# Shaping a minibinder for an ADF-H domain protein

The starting design is an 80-residue minibinder with three helices, two of which rest against its target, an ADF-H domain-containing protein from Emiliania huxleyi.

Target sequence: MGSVDVSDGGISTAIASVRDDGTDDMYAILKYDGKAKLILQKTGSGSMDEMAGELDDGEVQYVLLRVEGGRDQESKAVKFVFITWVGASVGGMAKGRVASHKMAVKDALGWTVVDIQADDKDDISEGVIREKLKKAPGAGGRDTGGRPEQLHDARKGVQHRPGRL

Starting binder: SEEREEIEAEILEDVTNFVEYIVNNPDIPIDELRRDVEEFRNYVDRAIRNYDLSDEFIRLLRAMKRYLVEEYRRRRRERQ

Backbone model:
Amino acid sequence: MGSVDVSDGGISTAIASVRDDGTDDMYAILKYDGKAKLILQKTGSGSMDEMAGELDDGEVQYVLLRVEGGRDQESKAVKFVFITWVGASVGGMAKGRVASHKMAVKDALGWTVVDIQADDKDDISEGVIREKLKKAPGAGGRDTGGRPEQLHDARKGVQHRPGRL
Amino acid sequence: SEEREEIEAEILEDVTNFVEYIVNNPDIPIDELRRDVEEFRNYVDRAIRNYDLSDEFIRLLRAMKRYLVEEYRRRRRERQ
Repeated sequence: MGSVDVSDGGISTAIASVRDDGTDDMYAILKYDGKAKLILQKTGSGSMDEMAGELDDGEVQYVLLRVEGGRDQESKAVKFVFITWVGASVGGMAKGRVASHKMAVKDALGWTVVDIQADDKDDISEGVIREKLKKAPGAGGRDTGGRPEQLHDARKGVQHRPGRL
Repeated sequence: SEEREEIEAEILEDVTNFVEYIVNNPDIPIDELRRDVEEFRNYVDRAIRNYDLSDEFIRLLRAMKRYLVEEYRRRRRERQ
């Protein structure tokens, strides 16, 4: 009960593109089609501000965000962020669905080093996101596809998820 | 009936998700909680009015509604 359909091929294609070093895609946004199915809204190659411009106060939207480079140049790792956008006008029944679906959505999007739930665009500004990435454990997400499978059992669907092993 | 069972299952999923959301989030601002609980009450009232639901299921929905109204009142008192 509480399952959400994330199997649409547009979603998997968009995720692969955002994670591919060879594309310009920097984010993918998912939206609901009904109560129990997600579809791809768009992929984009613009700034985090352009990404935030696609989020609506009346909507629930899920984002996989690729972040490259750090402000101090010492951080050259590519890092991934999971954003759960729950717009401020979203009703309580939908908030319950988000709480039920978030783990399955996270699993479908793959590894991220920072998970954020937000209802205010100021909480997902570029500065805020980069500060969260600076403070996060840096172990996850950079190694392309080759994550260690030996430590698999500790999968958690929480908003903060330290690097999986 | 099979149609009734399908409708009851859909409503049950919605109301269960909402109750879990409330229980697992004790820090919801009071104004937001009030609006969310009002939406839940309206959802339950519409469901009882508009669908052919079993008496047992109606009693369950009403019990869940009472629980959430009391939970809202409890949290409001604590934050005065």

On the binder's first helix, Glu10 and Asp14 form salt bridges with target Lys35, and Asp14 also reaches target Arg97. Binder Asn17, Phe18 and Tyr21 lie along the target helix that includes Gly92, Met93, Lys95 and Gly96. From the second helix, binder Glu32 and Asp36 pair with target Lys95, while Glu39, Phe40 and Tyr43 gather around target Met93.

All structures and binding effects here are a model's estimates, not measurements. Each variant makes replacements in the working design, the best binder so far, and is compared with it.

## Variant 1

Q: Glu13 grazes target Gly2 and Ser3, Asp14 pairs with target Lys35 and Arg97, and Tyr21 lies against target Lys95 and Gly96. Are E13R, D14S and Y21I worth making?

A: Probably not; binding is predicted to fall sharply. No reliable pose emerges. Trading two acids for arginine and serine may suit this positive patch poorly, though losing the aromatic ring could also matter.

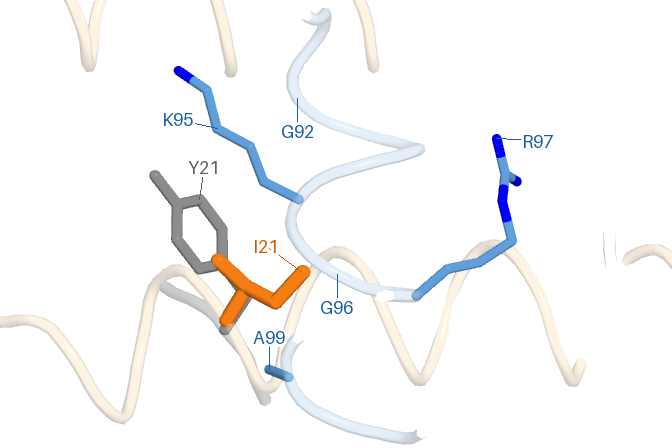
Y21I is overlaid on the earlier pose near target Lys95 and Gly96, with the old side chain gray, the new one orange and target residues blue. Here and below, any dashes link polar atoms that lie close in one sampled model; the text goes by what most predictions agree on, which may be fewer bonds.

## Variant 2

Q: Besides pairing with target Lys95, Asp36 touches target Gly92 and hydrogen-bonds to its backbone. Glu13 sits at the interface's edge. True or false: E13I with D36W would favor binding.

A: False; the pair is predicted to disfavor it. Ile13 grazes target Gly2, and Trp36 rests on target Gly92 and Lys95. Asp14 gains packing against target Lys35 and Met93, but both salt bridges to Lys95 disappear, including binder Glu32's. The bulky ring may disturb that lysine.

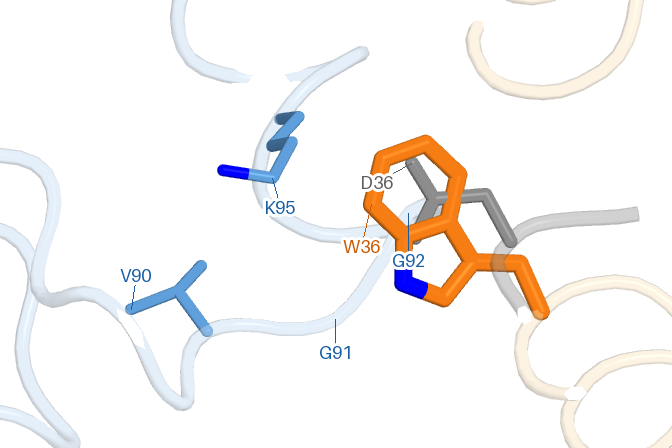
D36W is shown near target Gly91, Gly92 and Lys95.

## Variant 3

Q: Asp36 still holds target Gly92 and Lys95. Could D36S cost the binder some grip?

A: No, the predicted grip tightens, and this becomes the working design. Ser36 only brushes target Gly92, giving up a hydrogen bond and a salt bridge. Lost contacts do not explain a gain, but a small, neutral side chain may fit more comfortably beside the target's backbone.

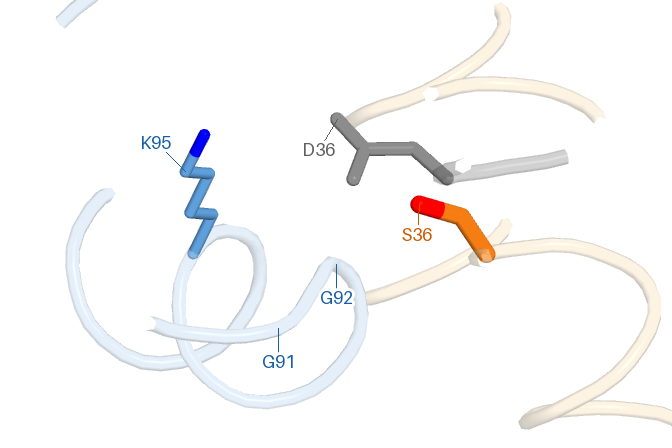
D36S is shown beside target Gly92 and Lys95.

## Variant 4

Q: Asp14 bridges target Lys35 and Arg97, Tyr21 covers target Lys95 and Gly96, and Phe40 touches target Met93. Would D14L, Y21I and F40Y be worth keeping?

A: No, predicted binding declines steeply, and the binder cannot be placed with confidence. As in variant 1, the acid at 14 and the ring at 21 vanish together, so either could be responsible, as could the new hydroxyl at 40.

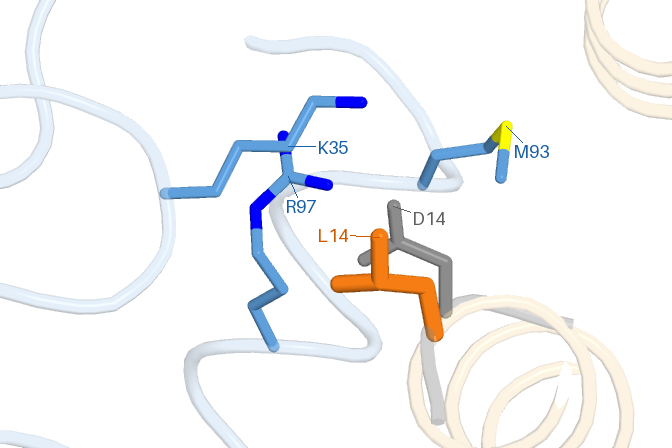
D14L is overlaid on the earlier pose near target Lys35, Met93 and Arg97.

## Variant 5

Q: Asp14 has its two salt bridges, while Tyr67, on the third helix, has no lasting target contact. Are D14E and Y67L worth a try?

A: Probably, yes. A gain in binding is predicted, and both carry forward. Glu14 keeps the bridge to target Arg97 and now packs against target Lys35 and Met93. Its extra methylene plausibly adds contact while preserving charge. Leu67 stays off the target but could contribute through the fold.

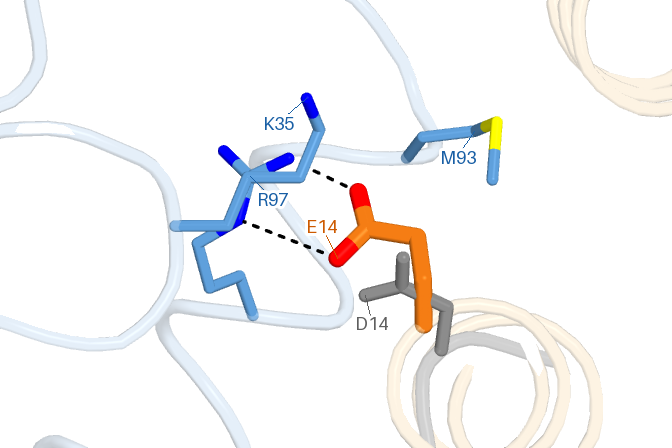
D14E is shown among target Lys35, Met93 and Arg97.

## Variant 6

Q: Glu14 meets target Lys35, Met93 and Arg97, and Tyr43 also rests on Met93. True or false: E14L with Y43K would favor binding.

A: False; binding is predicted to suffer badly, with no dependable pose. Leucine cannot pair with arginine, and lysine is likely a poor substitute for a ring against methionine.

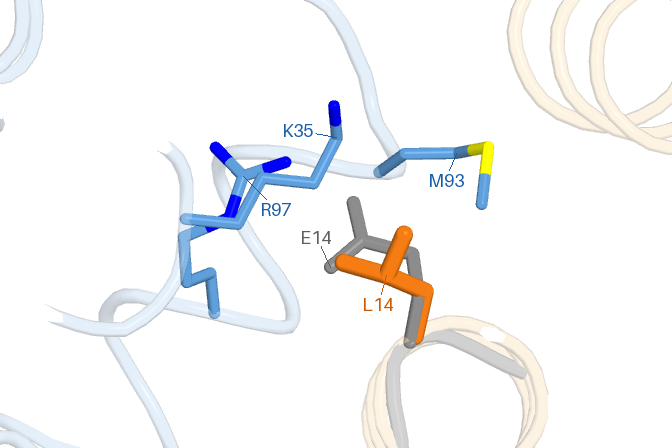
E14L is overlaid on the earlier pose beside target Lys35, Met93 and Arg97.

## Variant 7

Q: Arg46 on the second helix, and Arg76 and Arg79 on the third, make no persistent target contact. Could R46G, R76F and R79Q weaken the hold?

A: No, the modelled hold strengthens, and all three join the working design. The new residues also stay clear of the target, so contacts offer no explanation. Shedding positive charge might ease the approach to a site bearing lysines and arginine.

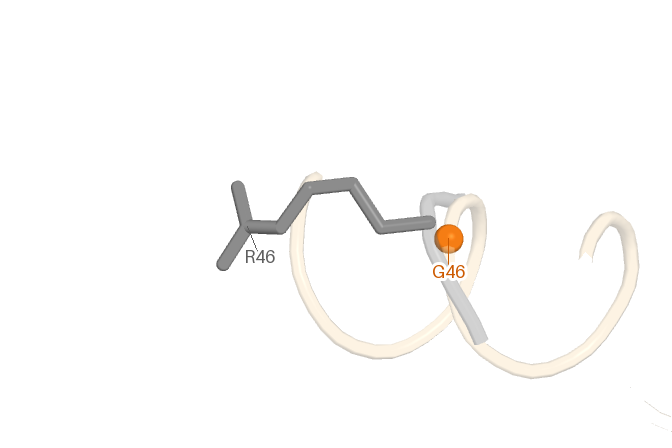
R46G is shown with no target residue close enough to draw.

## Variant 8

Q: Glu13 brushes target Ser3, while Thr16 and Val23 have no stable target partners. Would E13P, T16V and V23L be worth adopting?

A: Yes, predicted binding improves, and the working design takes all three. Pro13 grazes target Met1 and Gly2, Val16 packs against Met1, and Leu23 remains uninvolved. Swapping threonine's hydroxyl for a methyl plausibly suits the methionine, though no replacement is isolated. Proline usually strains a helix, yet it is tolerated here.

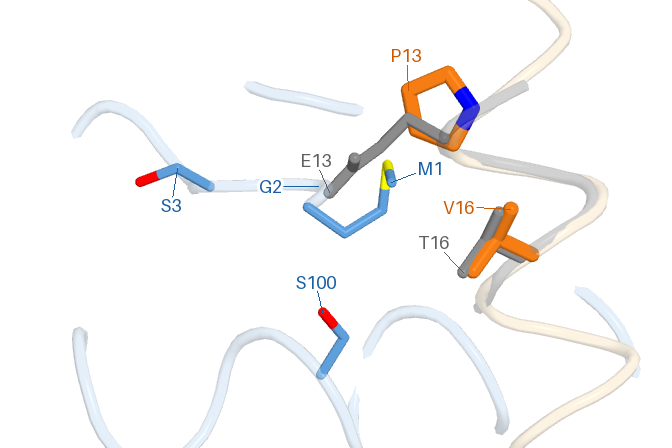
E13P and T16V are shown near target Met1, Gly2, Ser3 and Ser100.

## Variant 9

Q: Glu14 now engages target Lys35 and Arg97, Ser36 skims target Gly92, and Phe57 is off the interface. Are E14D, S36D and F57H worth it?

A: Probably not; a large fall in binding is predicted. Yet Asp14 bridges target Lys35 and Arg97 and touches Met93, while Asp36 regains target Gly92 and Lys95. Binder Asn17 and Tyr21 pick up target Gly96 and Ala99, respectively, and His57 has no steady partner. These contacts do not explain the drop. Undoing the earlier replacement at 36 may contribute, as may the other two changes.

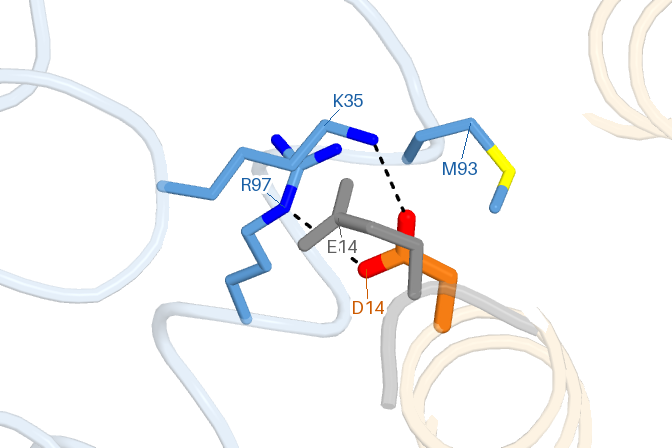
E14D is shown with target Lys35, Met93 and Arg97.

## Variant 10

Q: Pro13 grazes target Met1 and Gly2, Glu14 holds target Lys35 and Arg97, and Asn17 touches and hydrogen-bonds to target Ser100. True or false: P13Y, E14F and N17T would favor binding.

A: False; they are predicted to disfavor it strongly. The pose becomes uncertain. Two large rings may crowd the interface, the acid at 14 is gone, and threonine may be too short to reach target Ser100.

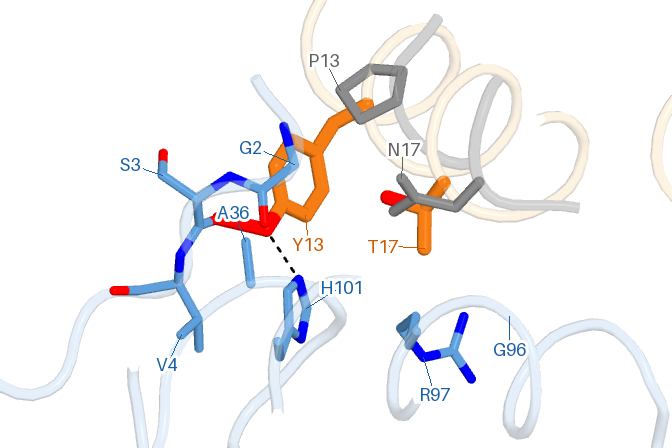
N17T and P13Y are shown near target Gly2, Ser3, Gly96, Arg97 and His101.

## Variant 11

Q: Glu14 contacts target Lys35 and Arg97, and Val16 leans on target Met1. Could E14D and V16T loosen the grip?

A: Yes, the predicted grip loosens greatly, and the pose shifts. Asp14 bridges both target Lys35 and Arg97, but Thr16 lets go of Met1. An extra salt bridge apparently cannot offset a shorter acid, lost nonpolar contact, or both.

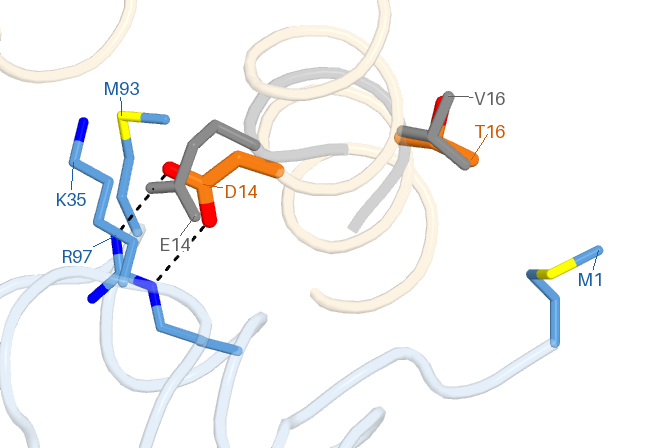
E14D and V16T are shown near target Met1, Lys35, Met93 and Arg97.

## Variant 12

Q: Glu39 lies against target Gly91 and Met93 and hydrogen-bonds to the backbone of target Gly92. Would E39Q be worth keeping?

A: No, computed binding declines markedly. Gln39 keeps those contacts and even adds a hydrogen bond to the backbone of target Met93. The charge is therefore the likely difference: a carboxylate suits the exposed backbone NH groups and partial positive charge at the start of a helix.

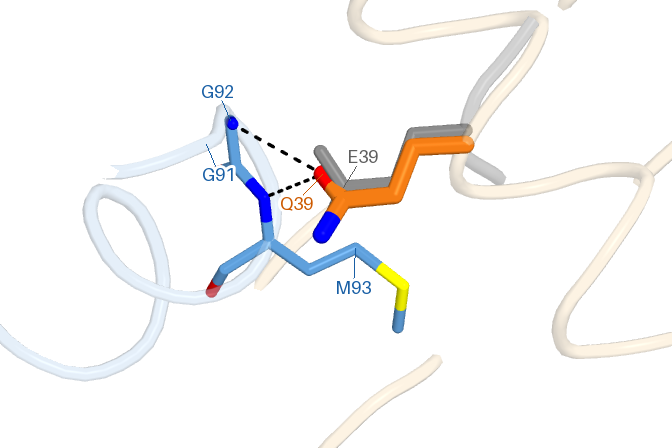
E39Q is shown beside target Gly91, Gly92 and Met93.

## Variant 13

Q: Phe40 sits against target Met93. Is F40P worth making?

A: Probably not; binding is expected to drop steeply. Pro40 still touches target Met93, and binder Glu14 and Asn17 gain contact with target Met93 and Gly96, respectively. However, binder Phe18 loses Met93. Proline probably distorts the second helix and opens the aromatic pocket around that methionine.

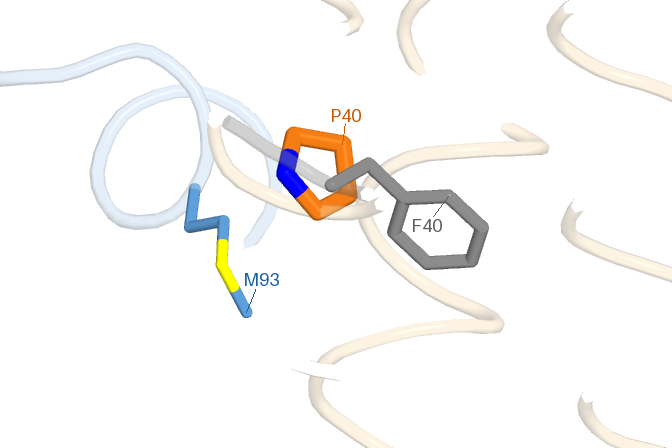
F40P is shown by target Met93, with the old binder overlaid on the new pose.

## Variant 14

Q: Glu14 meets target Lys35 and Arg97, Val16 meets target Met1, and Glu39 meets target Gly91 through Met93. True or false: E14Y, V16F and E39A would favor binding.

A: False; a heavy loss is predicted, with no trustworthy pose. Variant 12 suggests that removing the acid at 39 could suffice, but the two new rings may add to the damage.

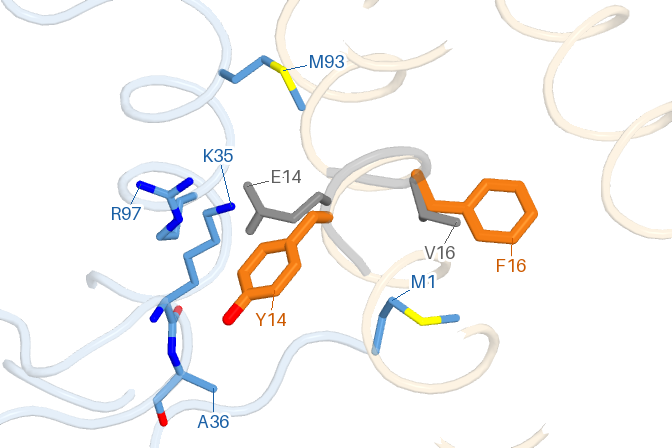
E14Y and V16F are overlaid on the earlier pose near target Met1, Lys35 and Arg97.

## Variant 15

Q: Glu14 packs against target Lys35 and pairs with Arg97, while Ser36 lightly touches target Gly92. Could E14M and S36Q cost some grip?

A: Yes, the modelled grip is far weaker, and no clear placement emerges. Methionine offers length without charge, and glutamine restores bulk where serine did well. Either could be responsible.

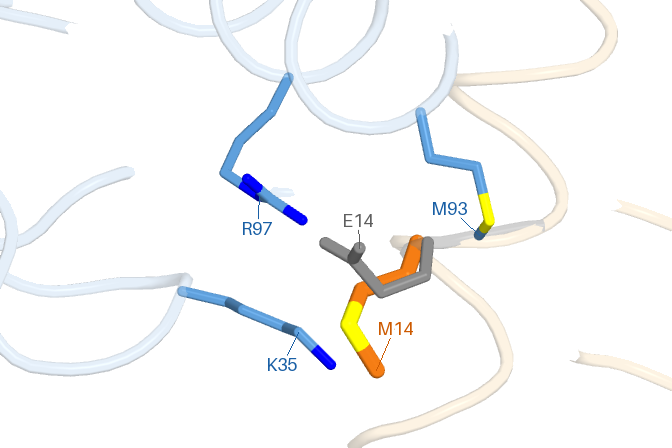
E14M is overlaid on the earlier pose among target Lys35, Met93 and Arg97.

## What this target wants

The best design is variant 8, which carries E13P, D14E, T16V, V23L, D36S, R46G, Y67L, R76F and R79Q. It has a confidently modelled interface and is predicted to bind far better than the start.

Final binder: SEEREEIEAEILPEVVNFVEYILNNPDIPIDELRRSVEEFRNYVDGAIRNYDLSDEFIRLLRAMKRLLVEEYRRRFREQQ

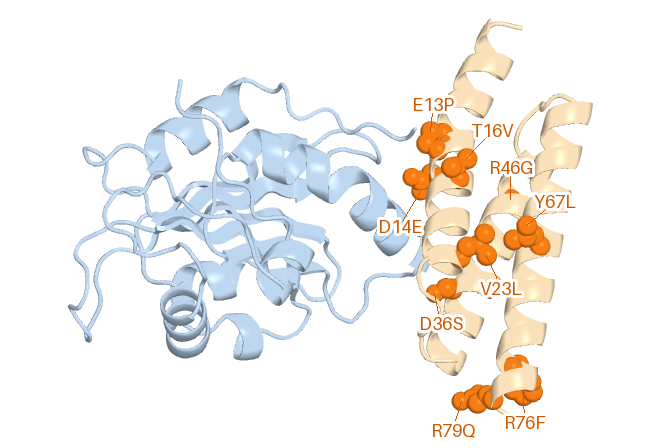
The final complex shows the target in pale blue and the binder in pale orange, with orange spheres marking side chains that differ from the start.

The predictions favor an acid at binder position 14, probably glutamate, facing target Lys35 and Arg97. Every variant without an acid there lost its pose, although each carried other replacements. They also favor Glu39 at the start of the target helix and a small serine at binder position 36, both supported by single replacements.

In the favored design, binder Phe18, Phe40 and Tyr43 surround target Met93, Tyr21 covers target Lys95 and Gly96, and Glu32 pairs with that lysine. Binder Val16 gives target Met1 a nonpolar partner, and Asn17 hydrogen-bonds to target Ser100.

The predictions argue against neutralizing binder position 39 or placing proline at 40. Less directly, they discourage losing the acid at 14, adding bulk at 36, or giving up the rings at 21 and 43. Extra hydrogen bonds and salt bridges do not by themselves bring better predicted binding.